# Reading side-chain changes in a nanobody against ribosomal protein bL21

The target is large ribosomal subunit protein bL21: MFAVIKTGGKQYRVKENDVIFIELLEGKSGEPVFFNEVLMAGKGDDVETGKPDLKKVVEGTIVSQEKGPKLVIQKFRRRKNSKTRTGHRQLITKVRITAIKDA

The starting nanobody, numbered sequentially along its chain: EVQLVESGGGLVQPGRSLTLSCAASGFTVSDYVVGWYRQAPGKQRELVAAIYGSQIIYIDSVRGRFTISRDNAKNSIYLQMNSLRPEDTALYYCARVLTGSSDDNGRTYWGQGTQVTVSS

Structure prediction before any mutation:
Amino acid sequence: MFAVIKTGGKQYRVKENDVIFIELLEGKSGEPVFFNEVLMAGKGDDVETGKPDLKKVVEGTIVSQEKGPKLVIQKFRRRKNSKTRTGHRQLITKVRITAIKDA
Amino acid sequence: EVQLVESGGGLVQPGRSLTLSCAASGFTVSDYVVGWYRQAPGKQRELVAAIYGSQIIYIDSVRGRFTISRDNAKNSIYLQMNSLRPEDTALYYCARVLTGSSDDNGRTYWGQGTQVTVSS
Repeated sequence: MFAVIKTGGKQYRVKENDVIFIELLEGKSGEPVFFNEVLMAGKGDDVETGKPDLKKVVEGTIVSQEKGPKLVIQKFRRRKNSKTRTGHRQLITKVRITAIKDA
Repeated sequence: EVQLVESGGGLVQPGRSLTLSCAASGFTVSDYVVGWYRQAPGKQRELVAAIYGSQIIYIDSVRGRFTISRDNAKNSIYLQMNSLRPEDTALYYCARVLTGSSDDNGRTYWGQGTQVTVSS
């Protein structure tokens, strides 16, 4: 079973046990998150879509609050080790998806 | 202003029952994920139960013993706690639960809590 959730202005296609990195939420490791903006949900070939409010919840657990990835374009060789990019990493929330319930 | 006010806590013997109540204001409980958390001394706050639409969520340790319900007319939620055990001793909080939607500002809204103590 999968779902498409919206959080932080972004959409995430998720399945149970997926780990996603989303816009920062207040919370400690181990706290649940209940994503209630569910745009799509599906099980095998059956897909429920398009309603403004599906009234579904996708359960997650906060794993950690982390610094986001560096915005660095990697090539075969690391040709630039620029110090000018060192100070801009946003905080993000690592979340494990723990449940997507069938209706 | 979002407010959540818990009541119904107390001291009870193991095996007995207790009903917690939470009156909400500043928002409509049926439009949000709402629920109960608890925090035992020296432990992290943990979810107990949550409700949204027709979906109800319990942690494993309370499944079958606790029942969450919602009264939309009173804008309130309840937690019926049966077969209470000493390990259920905690400060219980009503909450508008973290959802990651823009409406939450990325946070959980808490009440002040009501103490439940299960002791012989």

All structures and binding outcomes here are computed by a structure prediction model, and none is measured in an experiment.

## Serine 102 to arginine

The starting nanobody is the first reference, the design to beat. Its Ser102, in the CDR3 loop, only grazes target Glu37. What happens with a positively charged arginine there?

By the model, the design is less likely to bind. It cannot be placed on the target with confidence, so there are no contacts to explain the result.

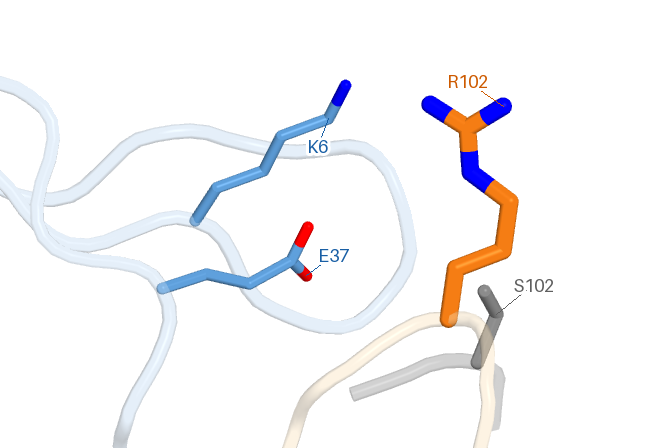
Serine 102 to arginine, with the old side chain in gray, the new one in orange, and target Lys6 and Glu37 in blue. Here and below, any dashes link polar atoms that lie close in one sampled model; the description keeps to bonds found in a majority of the models.

## Glycine 106 to leucine

The backbone of binder Gly106, in CDR3, hydrogen bonds to the backbone of target Glu26. How does leucine fare in its place?

This design is also less likely to bind, by the model, and its placement is again uncertain. The loop may need glycine's flexibility, but no contacts are available to confirm that.

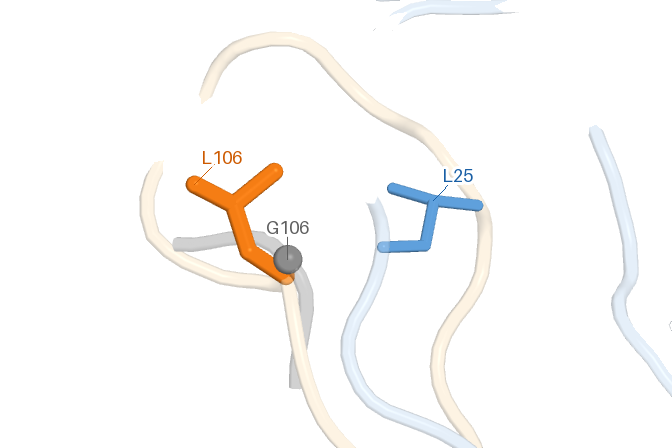
Glycine 106 to leucine, beside target Leu25.

## Glutamine 55 to tyrosine

In CDR2, binder Gln55 rests against target Lys56 and hydrogen bonds to the backbone of target Val57. What does tyrosine do here?

The model finds the design far more likely to bind, and it becomes the reference. Tyr55 lies against target Phe34, Val57, Glu59, Lys101 and Ala103 and hydrogen bonds to Glu59. Next door, binder Ser54 gains a hydrogen bond to the backbone of target Ala103. Tyrosine probably suits this mixed patch because its ring covers nonpolar surface while its hydroxyl can pair with an acid.

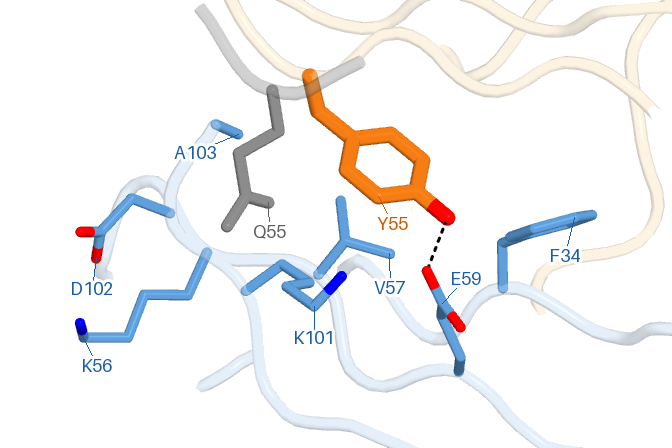
Glutamine 55 to tyrosine, among target Phe34, Lys56, Val57, Glu59, Lys101 and Ala103.

## Serine 102 to glycine

In the new reference, binder Ser102 hydrogen bonds through its backbone to target Glu37. Does a change to glycine, which removes only the side chain, matter?

It does: the design is less likely to bind, by the model. Gly102 loses the bond and makes only faint contact with Glu37. Serine may help hold the backbone in position.

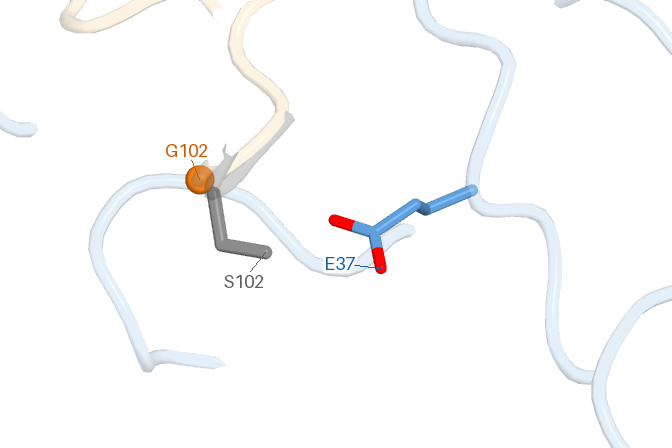
Serine 102 to glycine, near target Glu37.

## Arginine 107 to glutamate

Binder Arg107, in CDR3, leans on target Glu26. What follows when glutamate reverses its charge?

The design comes out far less likely to bind in the model. Glu107 still touches Glu26, which brings two negative charges close together. Repulsion between them is the likely cause.

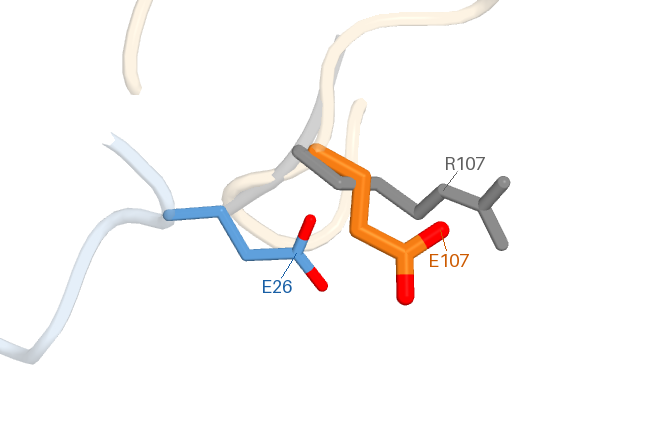
Arginine 107 to glutamate, next to target Glu26.

## Glycine 53 to arginine

Binder Gly53, in CDR2, scarcely reaches Ala103 at the end of the target chain. How does the much longer arginine compare?

By the model, this design is more likely to bind, and it takes over as the reference. Arg53 sits against target Ala103 and forms a salt bridge with target Asp53, although binder Tyr52 loses contact with target Val57. The gain could come from the added packing, the charge pair or both.

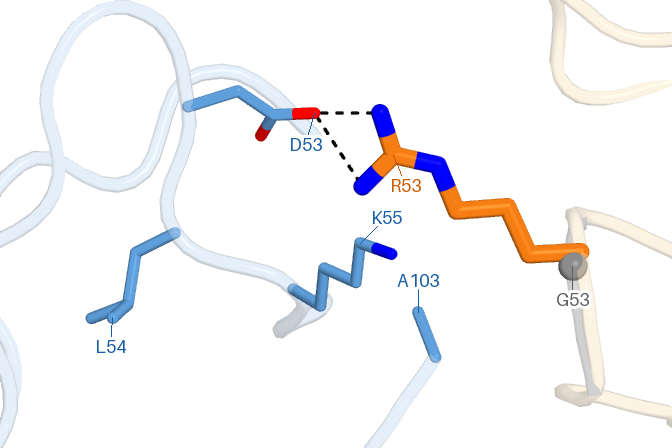
Glycine 53 to arginine, with target Asp53, Leu54, Lys55 and Ala103.

## Tyrosine 52 to leucine

Binder Tyr52, also in CDR2, contacts target Asn36 and Ala103. What is the effect of trading its ring for leucine?

The model rates the design less likely to bind. Leu52 keeps Ala103 but no longer reaches Asn36. Binder Arg53 loses its salt bridge and bonds to the backbone of target Ala103, while binder Ser54 loses its own bond there. The ring seems to span a gap that leucine cannot, and it may also position its neighbors.

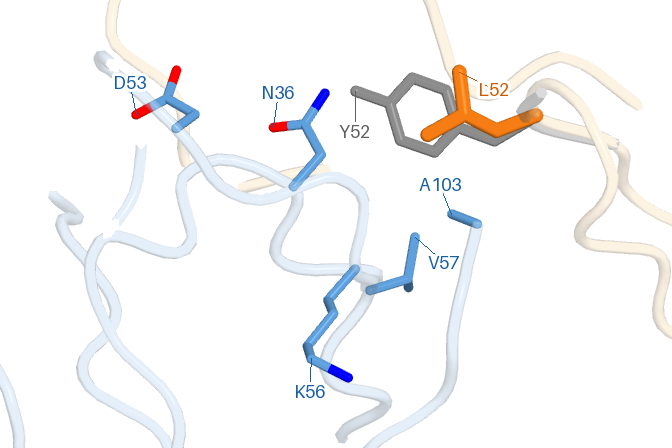
Tyrosine 52 to leucine, with target Asn36, Asp53, Val57 and Ala103.

## Arginine 107 to glutamine

Binder Arg107 still lies against target Glu26. What if it becomes a neutral glutamine?

The design is about as likely to bind as the reference, by the model, so arginine stays. Gln107 makes the same contact with Glu26. Taken with the glutamate result, this suggests that the position can do without a positive charge but tolerates a negative one poorly.

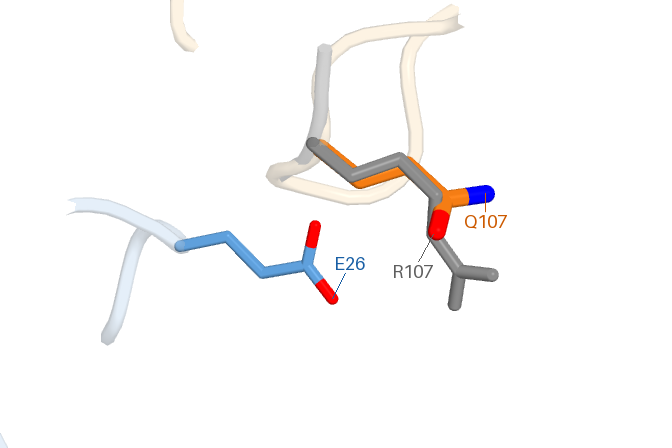
Arginine 107 to glutamine, next to target Glu26.

## Tyrosine 55 to valine

Binder Tyr55 touches target Phe34, Val57, Glu59, Lys101 and Ala103, with a hydrogen bond to Glu59. How does a compact, nonpolar valine perform?

It leaves the design far less likely to bind, by the model. Val55 retains Val57, Lys101 and Ala103 but gives up Phe34 and Glu59, and binder Ser54 loses its hydrogen bond. New contacts elsewhere, including binder Ile57 against target Glu59, do not compensate. Valine probably lacks the reach and the polar tip that this patch favors.

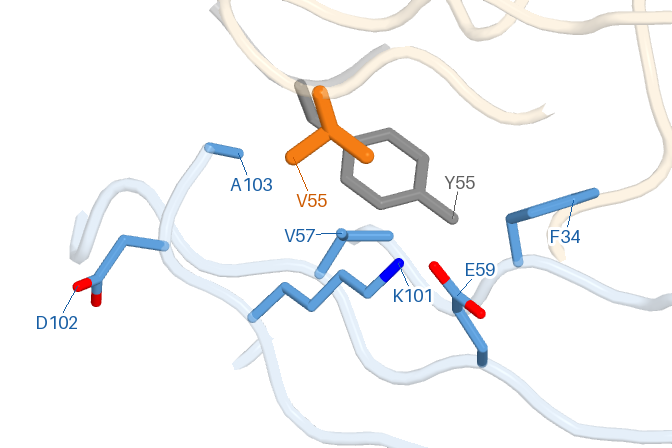
Tyrosine 55 to valine, among target Phe34, Val57, Glu59, Lys101 and Ala103.

## Glycine 100 to threonine

In CDR3, the backbone of binder Gly100 hydrogen bonds to target Thr7. What comes of putting threonine here?

The model judges the design far less likely to bind. The hydrogen bond is gone, and Thr100 merely brushes target Thr7, Asn36 and Glu37. A branched side chain may prevent the close approach or backbone shape that glycine allows.

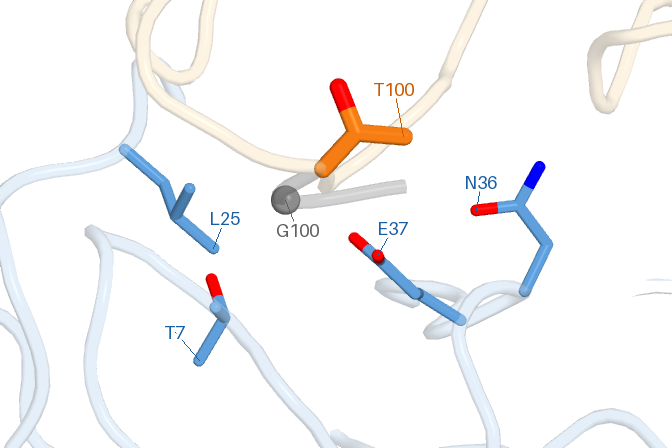
Glycine 100 to threonine, with target Thr7, Leu25, Asn36 and Glu37.

## Threonine 99 to serine

Binder Thr99, in CDR3, sits against target Phe34 and Asn36. What happens with serine, which has one methyl group fewer?

By the model, the likelihood of binding is essentially unchanged, and threonine is kept. Ser99 only skims target Val33, Phe34, Phe35 and Asn36. Binder Ser102 gains a backbone hydrogen bond to target Glu37, while binder Ser54 loses its bond to target Ala103. Either the methyl group contributes little or these shifts offset one another.

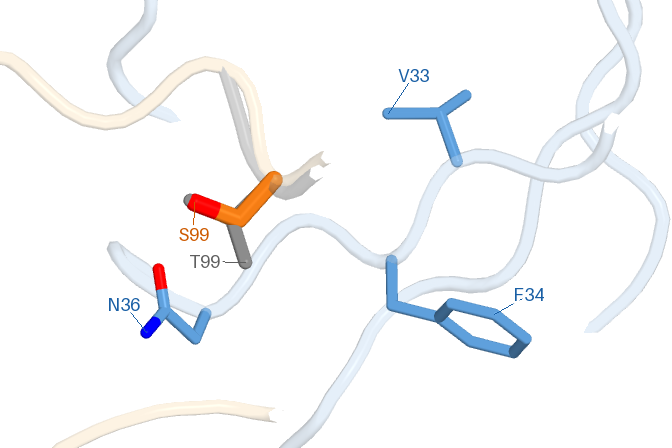
Threonine 99 to serine, with target Val33, Phe34 and Asn36.

## Arginine 53 to lysine

Binder Arg53 pairs with target Asp53 and rests on target Ala103. Does the model distinguish it from lysine?

Hardly: it finds the two designs about equally likely to bind, and arginine remains. Lys53 preserves both the salt bridge and the packing. Binder Tyr52 regains target Val57, and binder Ser54 loses its hydrogen bond. Arginine's particular head group appears to be dispensable.

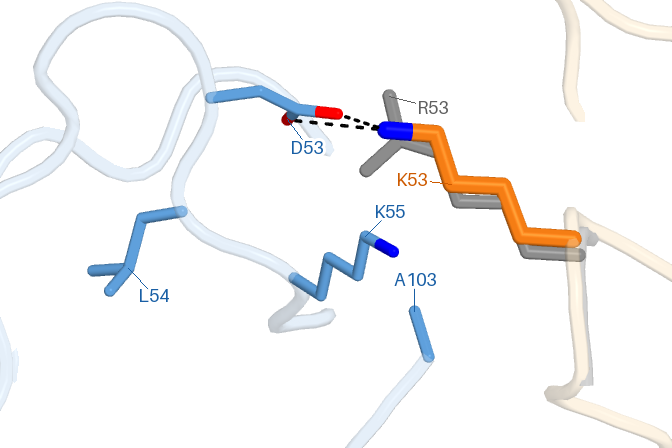
Arginine 53 to lysine, with target Asp53, Leu54, Lys55 and Ala103.

## Leucine 98 to threonine

Binder Leu98, in CDR3, presses against target Leu25 and Val33, and its backbone hydrogen bonds to that of target Phe34. How does the smaller, more polar threonine fare?

This design is more likely to bind, by the model, and becomes the reference. Thr98 itself keeps only Leu25, but the interface shifts around it. Binder Val33 meets target Asn36, binder Ala50 meets target Phe34, and the backbone bond to target Thr7 passes from binder Gly100 to Thr99. Binder Arg53 loses its salt bridge, and binder Arg107 leaves target Glu26. A smaller residue may let the nanobody settle better as a whole, since its own contacts do not explain the gain.

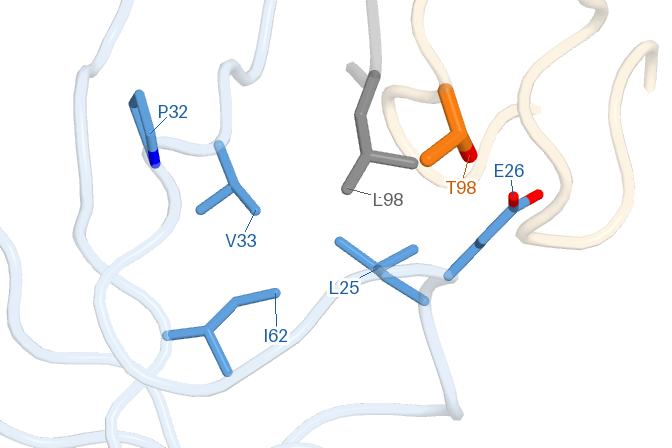
Leucine 98 to threonine, with target Leu25, Glu26, Pro32 and Val33.

## Tyrosine 55 to threonine

Binder Tyr55 still spans target Phe34, Val57, Lys101 and Ala103 and hydrogen bonds to target Glu59. What does threonine, which also carries a hydroxyl, do in its place?

The design is far less likely to bind, according to the model. Thr55 reaches only Phe34 and Val57, and binder Leu47 and Val97 both come away from target Phe34. A few contacts appear elsewhere, including the salt bridge of binder Arg53. As with valine, a short side chain seems unable to cover the patch.

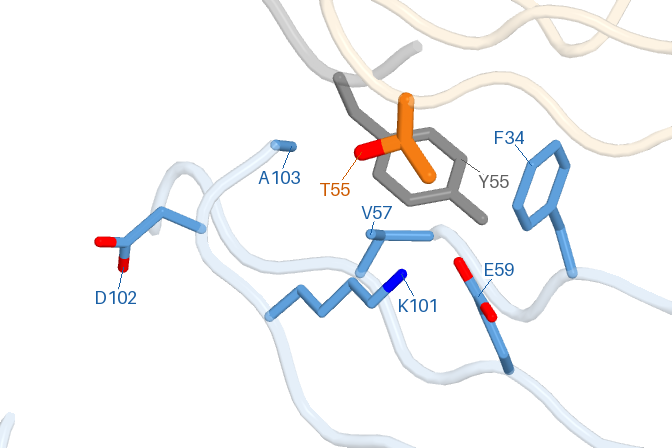
Tyrosine 55 to threonine, among target Phe34, Val57, Glu59, Lys101 and Ala103.

## Arginine 53 to tryptophan

In this reference, binder Arg53 touches target Ala103 and lies near the like charge of target Lys55. What difference does a bulky, uncharged tryptophan make?

Very little: the design is about as likely to bind, by the model, and arginine is retained. Trp53 lies against both Lys55 and Ala103. Arginine, lysine and tryptophan all make firm contact with Ala103, so that packing probably matters more than charge.

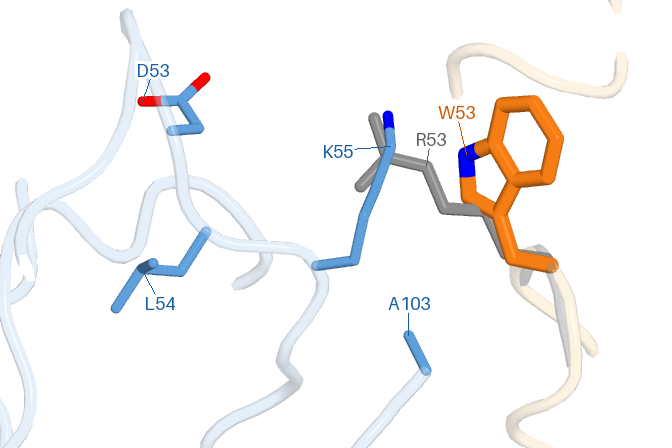
Arginine 53 to tryptophan, with target Asp53, Leu54, Lys55 and Ala103.

## Glycine 106 to arginine

Binder Gly106 keeps its backbone pairing with target Glu26. How does arginine do beside this acidic stretch of the target?

By the model, the design is less likely to bind. Arg106 forms a salt bridge with target Glu23, but the backbone pairing disappears. So do the hydrogen bond from binder Trp110 to target Glu26 and the contact of binder Thr98 with target Leu25. As leucine also fares poorly here, a large side chain probably disturbs the loop's fit.

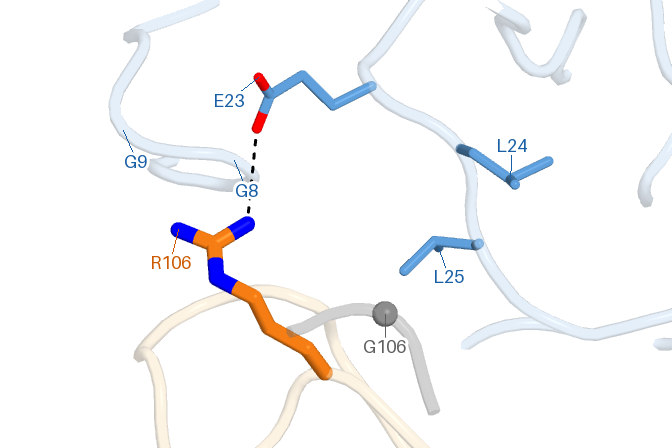
Glycine 106 to arginine, with target Glu23, Leu24 and Leu25.

## Threonine 98 to phenylalanine

Binder Thr98 rests on target Leu25. What happens when phenylalanine faces that nonpolar neighbor?

The model finds the design far less likely to bind. Phe98 still touches Leu25, but binder Val97 loses target Phe34, binder Thr99 loses target Phe35, and binder Gly106 loses its bond to target Glu26. New polar contacts from binder Arg53 and Ser102 do not make up the difference. The rigid ring likely pushes CDR3 out of position.

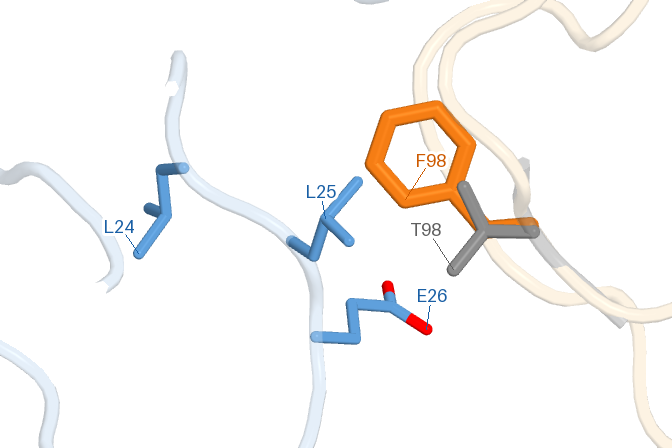
Threonine 98 to phenylalanine, with target Leu24, Leu25 and Glu26.

## Threonine 98 to arginine

Target Leu25 is again the partner of binder Thr98. How does a long, flexible arginine compare?

The design is less likely to bind, by the model. Arg98 touches target Leu25 and Glu26, hydrogen bonds to the backbones of target Glu26 and Pro32, and forms a salt bridge with target Glu31. Binder Arg53 regains its salt bridge too. However, binder Thr99 loses target Phe35, and binder Trp110 loses its bond to target Glu26. Bulk here seems to cost more in the surrounding fit than the new contacts return.

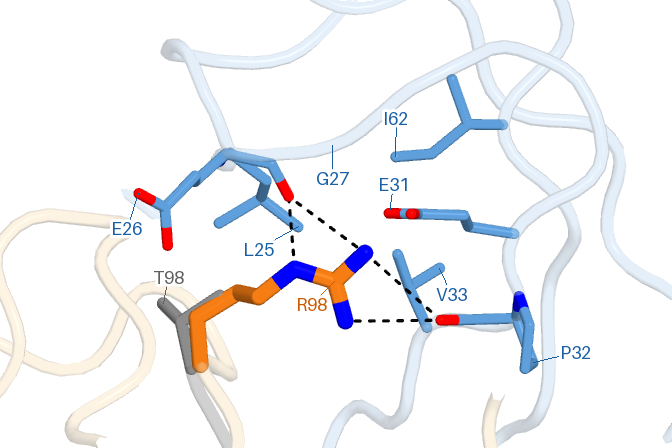
Threonine 98 to arginine, with target Leu25, Glu26, Glu31 and Pro32.

## Threonine 108 to valine

Binder Thr108, in CDR3, hydrogen bonds through its backbone to target Glu26. What results from valine, which has a similar shape but no hydroxyl?

The model rates this design less likely to bind. Val108 keeps the bond and also leans on Glu26, while binder Arg53 regains its salt bridge and binder Ser54 loses its bond to target Ala103. These contacts give no clear explanation, though a polar side chain may be better suited beside the acid.

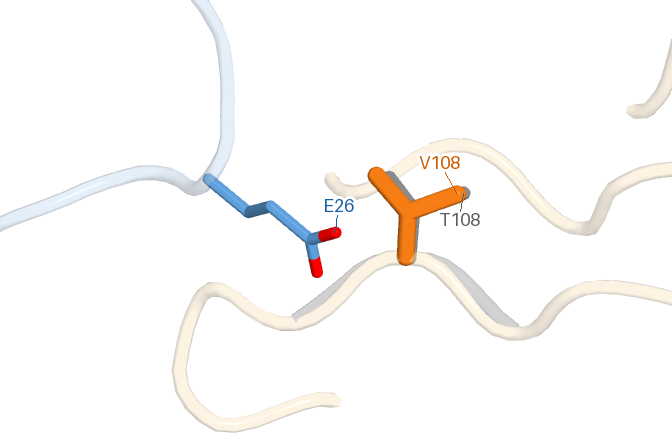
Threonine 108 to valine, next to target Glu26.

## What the predictions favor against bL21

The best design overall carries glutamine 55 to tyrosine, glycine 53 to arginine and leucine 98 to threonine. By the model, it is far more likely to bind than the starting nanobody, and its interface is predicted with confidence.

Its sequence is: EVQLVESGGGLVQPGRSLTLSCAASGFTVSDYVVGWYRQAPGKQRELVAAIYRSYIIYIDSVRGRFTISRDNAKNSIYLQMNSLRPEDTALYYCARVTTGSSDDNGRTYWGQGTQVTVSS

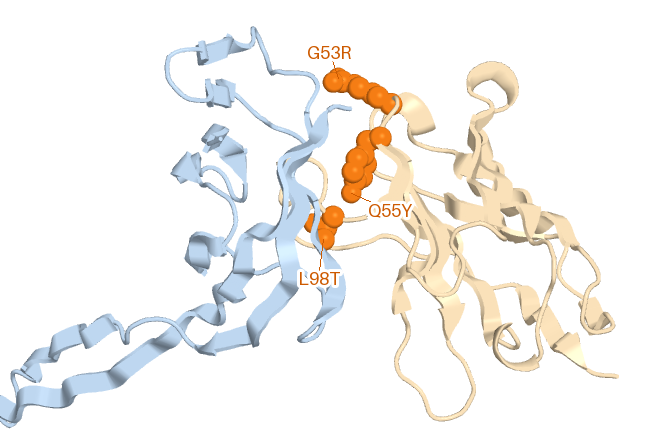
The whole final complex, with the target in pale blue, the binder in pale orange and the side chains that differ from the start as orange spheres.

The predicted interface centers on target Phe34, which is met by binder Val33, Leu47, Ala50, Tyr55, Ile57, Val97 and Thr99. In CDR2, the predictions favor side chains with reach. Tyrosine at binder position 55 matters most, stretching from target Phe34 to Ala103 and bonding to Glu59. Tyrosine is preferred to leucine at binder position 52, and position 53 favors a side chain long enough to rest on target Ala103, whether charged or not.

In CDR3, the predictions favor small residues that let the backbone approach target Thr7, Gly8 and Glu26. On the binder, that means threonine at 98 and 108, threonine or serine at 99, glycine at 100 and 106, and serine at 102. Arginine and glutamine serve about equally at 107.

They disfavor a short side chain at binder position 55, bulk at 98, replacing the glycines at 100 and 106, and a negative charge at 107 beside target Glu26. They also disfavor a new salt bridge when it comes at the expense of the loop's existing fit.